The target is a bacterial rhodanese-like domain-containing protein.

Target sequence: MQTLTAEQLRRVIEGPQRVPVINVLDQDSYEQKHIPESVSVPLSEPNFVDQVDEQVSNCTDPVVVYCASSSCDASERAAEKLERAGFTGVRDFEAGVEGWAEAGYRLEGEGESRPN

Starting minibinder sequence: NYVSKEELRELLNYLLEAIAEVFGLSEEEARRMMEEYFEKGHALSLMEEVIEYAHENGKEEMERIVLAIANAYRAYKRQQ

Here is the predicted structure of the unmutated complex.
Amino acid sequence: MQTLTAEQLRRVIEGPQRVPVINVLDQDSYEQKHIPESVSVPLSEPNFVDQVDEQVSNCTDPVVVYCASSSCDASERAAEKLERAGFTGVRDFEAGVEGWAEAGYRLEGEGESRPN
Amino acid sequence: NYVSKEELRELLNYLLEAIAEVFGLSEEEARRMMEEYFEKGHALSLMEEVIEYAHENGKEEMERIVLAIANAYRAYKRQQ
């Protein structure tokens, strides 16, 4: 299973190719704060694999998954599920929401859009 | 690649038997589960659960075949 750093993920998001960036936490957690340009597909959803499949054109297409922090194993479990289902372009952003913020990058969401 | 209607039916029969084995279901129960998952758009998630079980239990042939079924289903779905 492939991983990436916050700097690599930023380059992916800012790059020319659209790469789905999947927040695998529950919807409420996503709504409070999330990486810009990412979408919510909770790992707990019974059709998780099918929902991610809708985000890509081919099972070889790149996809990034992430969760809350490096101590959260949900994104690793999500990546493993996708790989078992035939996805070959999955990368796990292990540092998660916390690592993104620690790298100095902006978060979005209801908890972030009200700093003042 | 191209999958005939007969080949697709044979793959789905294999999947039915695999579901019955993995979840400890009768053929009738497994068929109902399979039909429900496919109708709801949960087919790939169901197949992943079967693949995971097969991997964890050393069922290498089942793991390989159900992964092939998932890939064929994905290709068929995108041609529709």

Every structure and binding effect described here is a computed prediction, not a measurement.

Trial 1. What does Arg78→Asn, in the binder's fourth helix, do to the starting design?

Prediction: Binding is weaker. Asparagine still makes the hydrogen bond that arginine made to the backbone of the target's Ser57, but the binder's nearby Arg74 loses its salt bridge to the target's Asp53. A short, neutral side chain may give less support to this acidic patch. The starting design remains the baseline.

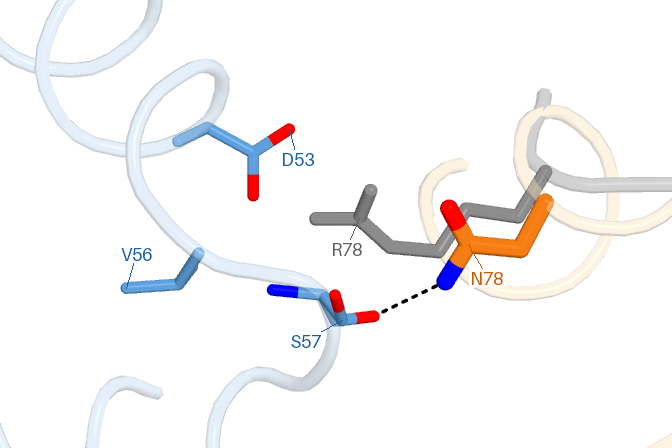
Arg78→Asn, with the old side chain in gray, the new one in orange and the target's Asp53, Val56 and Ser57 in blue. Throughout, dashed lines are the polar contacts of just the one model drawn; the discussion ignores those that don't recur across predictions.

Trial 2. How does the binder fare with Glu17→Phe in its first helix?

Prediction: It is a better predicted binder. Neither the acid nor the aromatic ring makes lasting contact with the target, so the interface does not explain the gain. Phenylalanine might improve packing within the binder itself. This design becomes the baseline.

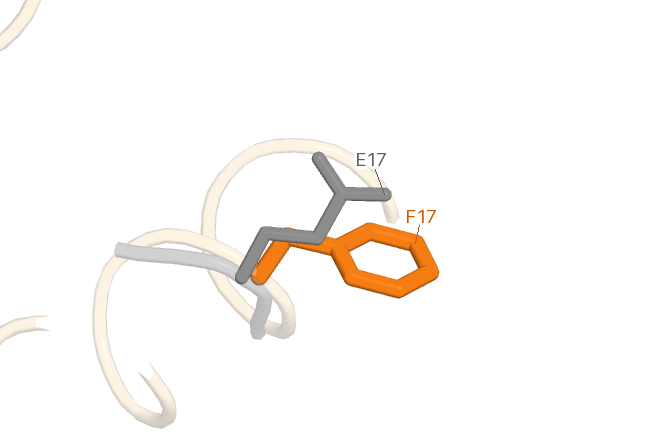
Glu17→Phe, with no target residue near enough to draw.

Trial 3. What follows from Glu52→Arg + Arg74→Gln, in the third and fourth helices?

Prediction: Binding is much weaker. Glu52 formed a salt bridge with the target's Arg84, whereas Arg52 sets one positive charge beside another. Arg74 paired with the target's Asp53, lay against Cys59 and hydrogen-bonded to the Ala85 backbone; glutamine manages only a hydrogen bond to Asp53. The binder's Glu48 gains packing on Arg84, but charge matching suffers at both edited sites, and either could be responsible. The baseline stands.

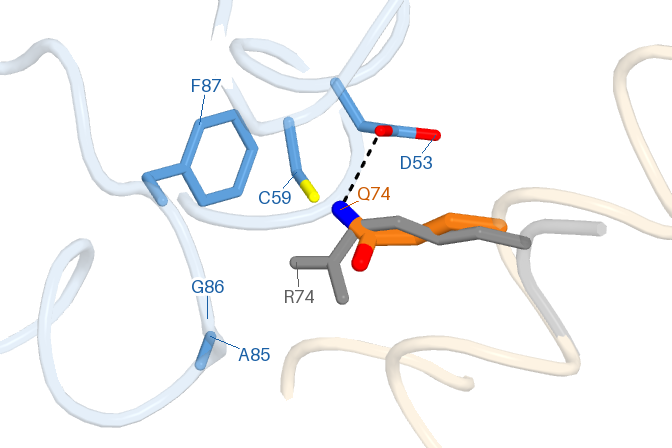
Arg74→Gln near the target's Asp53, Cys59 and Ala85.

Trial 4. And Glu48→Tyr, in the third helix?

Prediction: This is a far poorer predicted binder, and it is dropped. Glu48 rested against the target's Val49, Lys81 and Ala85 while forming salt bridges with Lys81 and Arg84. With tyrosine, the complex cannot be modelled reliably. A bulky, neutral ring probably suits neither the space nor the positive charges around it.

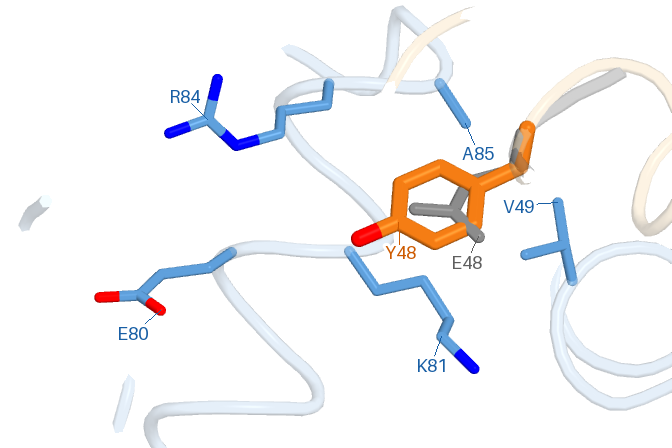
Glu48→Tyr among the target's Val49, Lys81, Arg84 and Ala85.

Trial 5. What happens with Leu44→Ile, near the start of the third helix?

Prediction: Binding weakens. Isoleucine keeps leucine's packing on the target's Val49 and Asp53 and its backbone hydrogen bond to Asp50, and adds packing on Asp50. The losses lie elsewhere: the binder's Ser45 gives up its hydrogen bond to the Pro46 backbone, while Arg74 and Arg78 stop packing on the target's Cys59 and Ser57, respectively. Branching closer to the backbone may shift how the binder sits. Leucine stays.

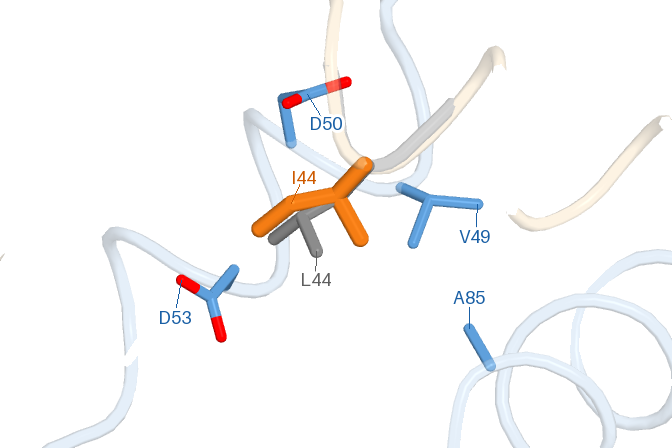
Leu44→Ile beside the target's Val49, Asp50 and Asp53.

Trial 6. Where does Arg78→Lys leave the design?

Prediction: Binding is essentially unchanged. In the current baseline, Arg78 forms a salt bridge with the target's Asp53, touches Ser57 and hydrogen-bonds to its backbone. Lysine trades these for a hydrogen bond to the Val56 backbone. Together with the asparagine result, this suggests that a long, positive side chain matters more than its exact partner. Arginine is retained.

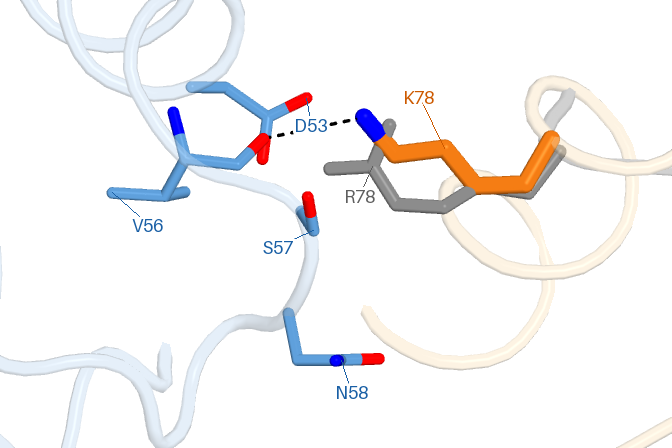
Arg78→Lys near the target's Asp53, Val56 and Ser57.

Trial 7. What is the effect of Leu67→Val + Ala70→Ser, both in the fourth helix?

Prediction: The pair makes a poorer predicted binder. Leu67 grazed the target's Arg84, Ala85 and Gly86, and the smaller valine brushes only Arg84. Ala70 had faint contact with Ala85, and serine now hydrogen-bonds to that residue's backbone. Both replacements favor helices less than the originals, which may outweigh the new bond, though their effects cannot be separated. Neither is kept.

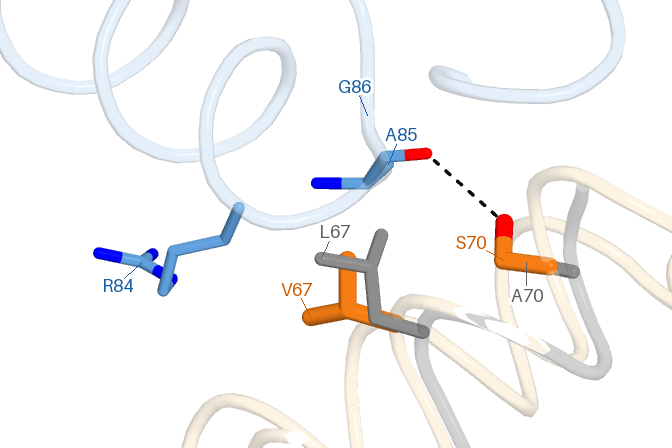
Leu67→Val + Ala70→Ser opposite the target's Arg84, Ala85 and Gly86.

Trial 8. What about Leu67→Gln + Lys77→Gln, in the same helix?

Prediction: Binding falls sharply. Gln67 retains only a glancing contact with the target's Arg84. Lys77 formed a salt bridge with the target's Asp53, and neutral Gln77 finds no stable partner. The lost charge pair is a plausible cause, but making position 67 polar could also disturb the binder's own packing. The baseline holds.

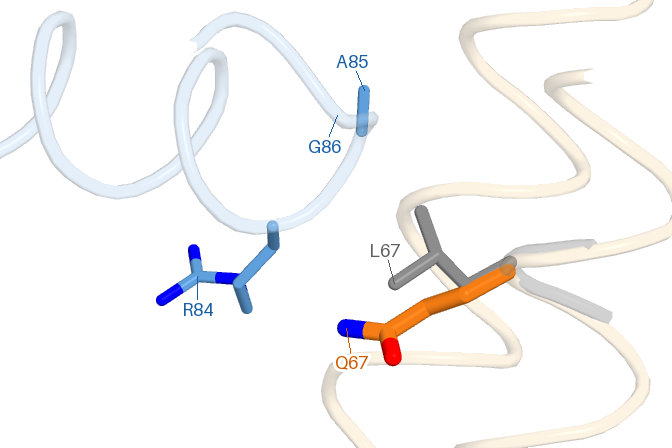
Leu67→Gln near the target's Arg84, Ala85 and Gly86.

Trial 9. How does Glu52→Trp + Ala70→Phe turn out?

Prediction: Binding is far weaker, and both edits are discarded. No dependable bound arrangement emerges, so the new contacts cannot be read. Tryptophan removes the charge that paired with the target's Arg84, and phenylalanine puts a large ring where a methyl group already grazed the target's Ala85. Crowding is plausible, but cannot be pinned on either edit alone.

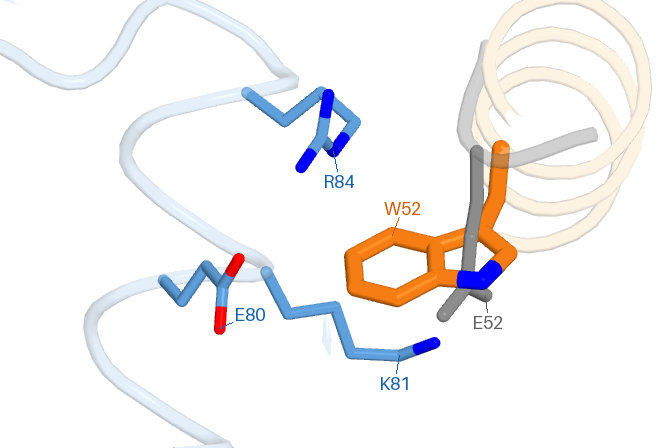
Glu52→Trp near the target's Glu80, Lys81 and Arg84.

Trial 10. What comes of His42→Leu, at the start of the third helix?

Prediction: The result is a much poorer predicted binder. Leucine lies against the target's Pro46 and Asn47 just as histidine did, and the only visible loss is the binder's Ser45 packing on Asn47. That hardly explains so large a drop. Histidine's flat, polar ring may suit this target loop better than an aliphatic side chain, and it stays.

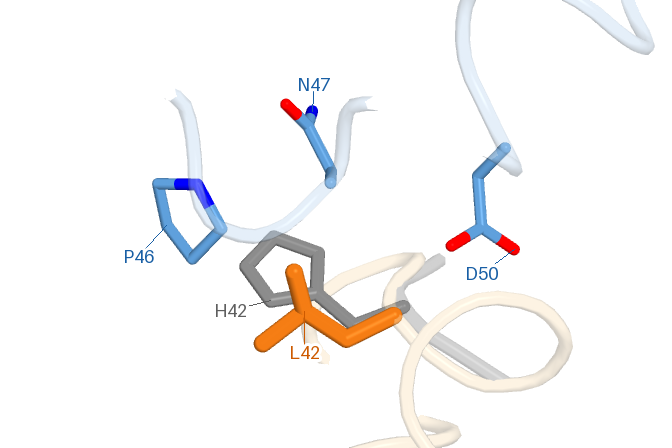
His42→Leu beside the target's Pro46, Asn47 and Asp50.

Trial 11. How does Glu48→Asp compare with the baseline?

Prediction: Binding is much weaker. Aspartate still touches the target's Val49 and pairs with Lys81, but loses the Arg84 salt bridge and the Ala85 contact. The binder's His55 gains packing on Arg84, while His42, Glu52 and Arg74 lose theirs on the target's Pro46, Arg84 and Cys59, respectively. The charge is the same and the side chain one carbon shorter, so this site appears to need reach as well as charge. Glutamate is kept.

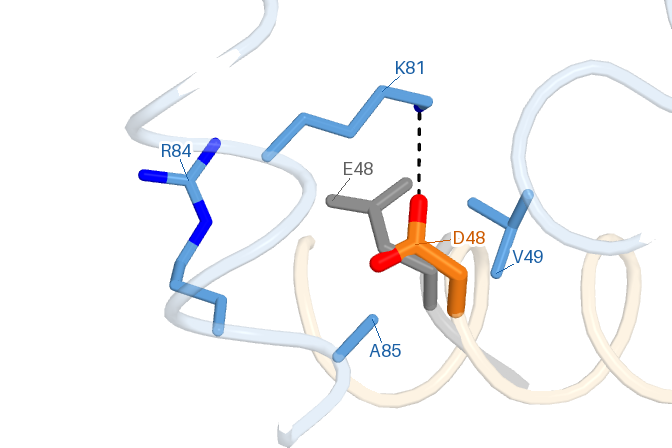
Glu48→Asp among the target's Val49, Lys81, Arg84 and Ala85.

Trial 12. What does His42→Val + Glu52→Trp bring?

Prediction: Binding is weaker, and the baseline stays. Valine touches the target's Asn47 but, unlike histidine, misses Pro46. Tryptophan lies against the target's Arg84 without glutamate's salt bridge. Either loss could matter. Since Trp52 can be accommodated here, Phe70 becomes the likelier source of the trouble in trial 9, although it is never tested alone.

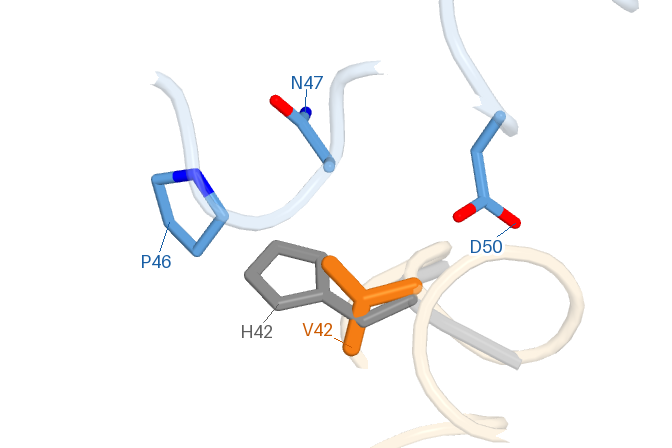
His42→Val beside the target's Pro46, Asn47 and Asp50.

Trial 13. What is the outcome of Asn71→Gln + Arg74→Glu, in the fourth helix?

Prediction: The design is a far poorer predicted binder, and is set aside. Asn71 only skimmed the target's Cys59 and Gly86, whereas Arg74 engaged Asp53, Cys59 and the Ala85 backbone. After the edits, the binder's placement is too uncertain to assign contacts. Repulsion between Glu74 and Asp53 is the likeliest explanation, though the longer Gln71 may contribute.

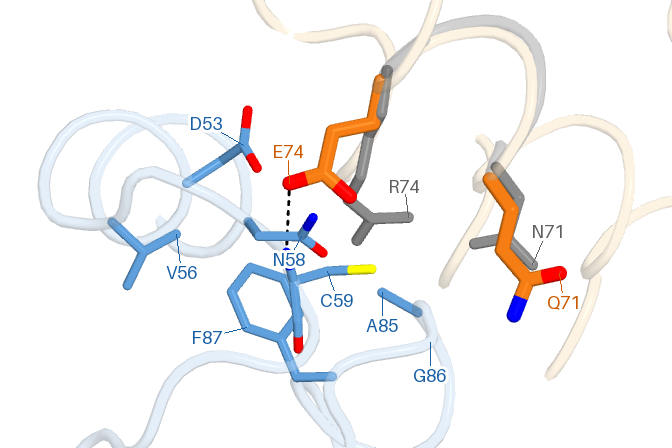
Asn71→Gln + Arg74→Glu near the target's Asp53, Cys59, Ala85 and Gly86.

Trial 14. How does His55→Glu, in the third helix, affect the design?

Prediction: Binding is stronger. Histidine had no persistent contact with the target, but glutamate forms a salt bridge with the target's Arg84, and the binder's Glu48 gains packing on that arginine too. Positions 48, 52 and 55 fall on successive helical turns, so their acids line up on one face, which probably helps hold Arg84. The edit joins Phe17 in the new baseline.

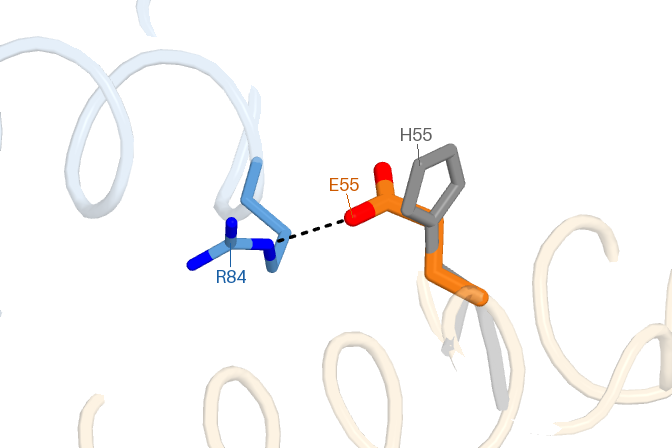
His55→Glu beside the target's Arg84.

Trial 15. What does Ile65→Lys do in the fourth helix?

Prediction: Binding stays about level. Neither side chain makes sustained contact with the target, and the only change at the interface is that the binder's Arg74 loses packing on the target's Asp53. This position seems to tolerate either a hydrophobic or a charged residue. The baseline keeps isoleucine.

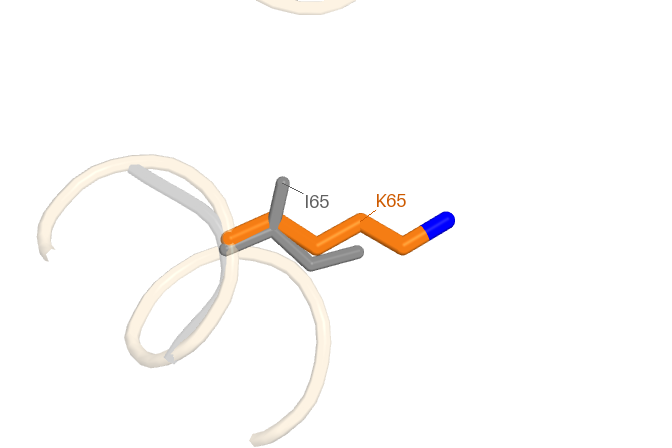
Ile65→Lys, with no target residue in drawing range.

Trial 16. What results from Glu56→Lys + Ala75→Ile, in the third and fourth helices?

Prediction: Together they give a better predicted binder. Neither position holds a contact with the target before or after, so direct interactions cannot account for the gain. A change in the binder's surface charge or internal packing might, and neither edit can be credited alone. Both enter the baseline.

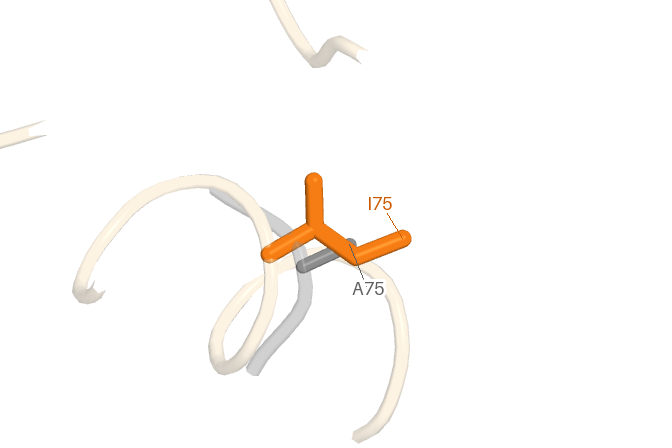
Ala75→Ile, with no target residue close enough to show.

Trial 17. And what of Glu52→Ser?

Prediction: Binding is much the same. Serine still touches the target's Arg84 but gives up the salt bridge. With the binder's Glu48 and Glu55 both pairing with that arginine in the baseline, the acid at 52 may be dispensable. This also cautions against blaming the earlier paired edits on that lost bridge alone, although those designs lacked Glu55. Glu52 stays.

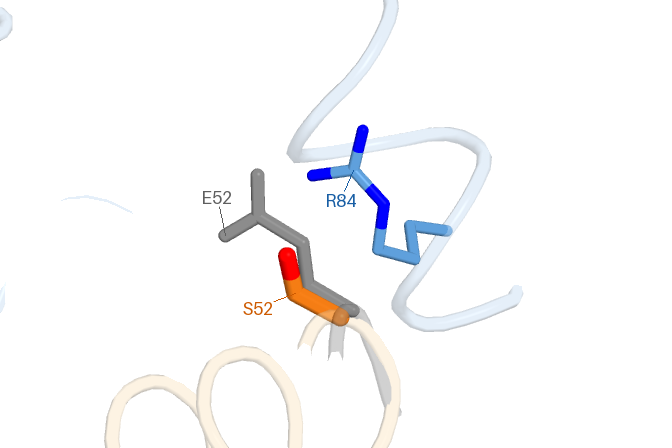
Glu52→Ser beside the target's Arg84.

The best design overall comes from trial 16 and carries Glu17→Phe + His55→Glu + Glu56→Lys + Ala75→Ile. Its predicted binding is far stronger than that of the starting design, and its interface is modelled with confidence.

Final sequence: NYVSKEELRELLNYLLFAIAEVFGLSEEEARRMMEEYFEKGHALSLMEEVIEYAEKNGKEEMERIVLAIANAYRIYKRQQ

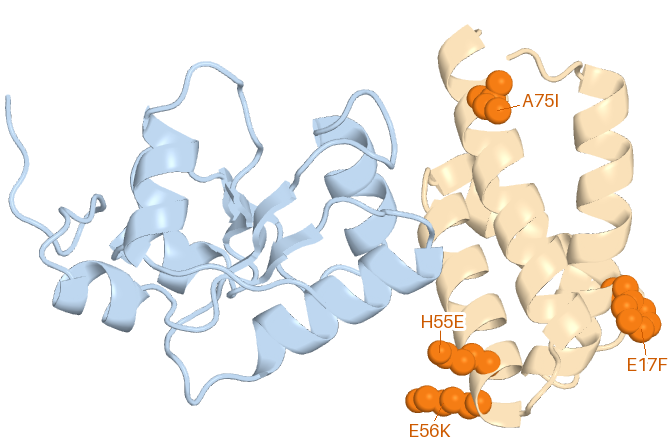
The whole final complex, with the target in pale blue, the binder in pale orange and side chains that differ from the start as orange spheres.

So what does this target want from a binder? The predictions favor acids on the third helix facing the target's Lys81 and Arg84. Binder position 48 needs glutamate's charge and length, and glutamate at 55 adds a useful salt bridge. Ile51 packs against Arg84, while position 52 can take serine once Glu55 is present.

At the start of that helix, the predictions favor His42 against the target's Pro46 and Asn47, and leucine over isoleucine at 44. The backbone of binder residues 43 to 45 hydrogen-bonds to the target's Asp50, and Ser45 also bonds to the backbone of Pro46, Phe48 and Val49, although serine itself is never varied.

On the fourth helix, the predictions favor long, positive side chains around the target's Asp53: Arg74, Lys77, and arginine or lysine at 78. The evidence for 74 and 77 comes only from paired edits. Away from the interface, Phe17 and the Lys56 and Ile75 pair are favored for reasons the contacts do not reveal.

The predictions argue against shortening or enlarging Glu48, putting aliphatic residues at 42, or placing asparagine at 78. With less certainty, they also argue against bulk at 70, replacing Leu67, and setting like charges opposite the target's Arg84 or Asp53.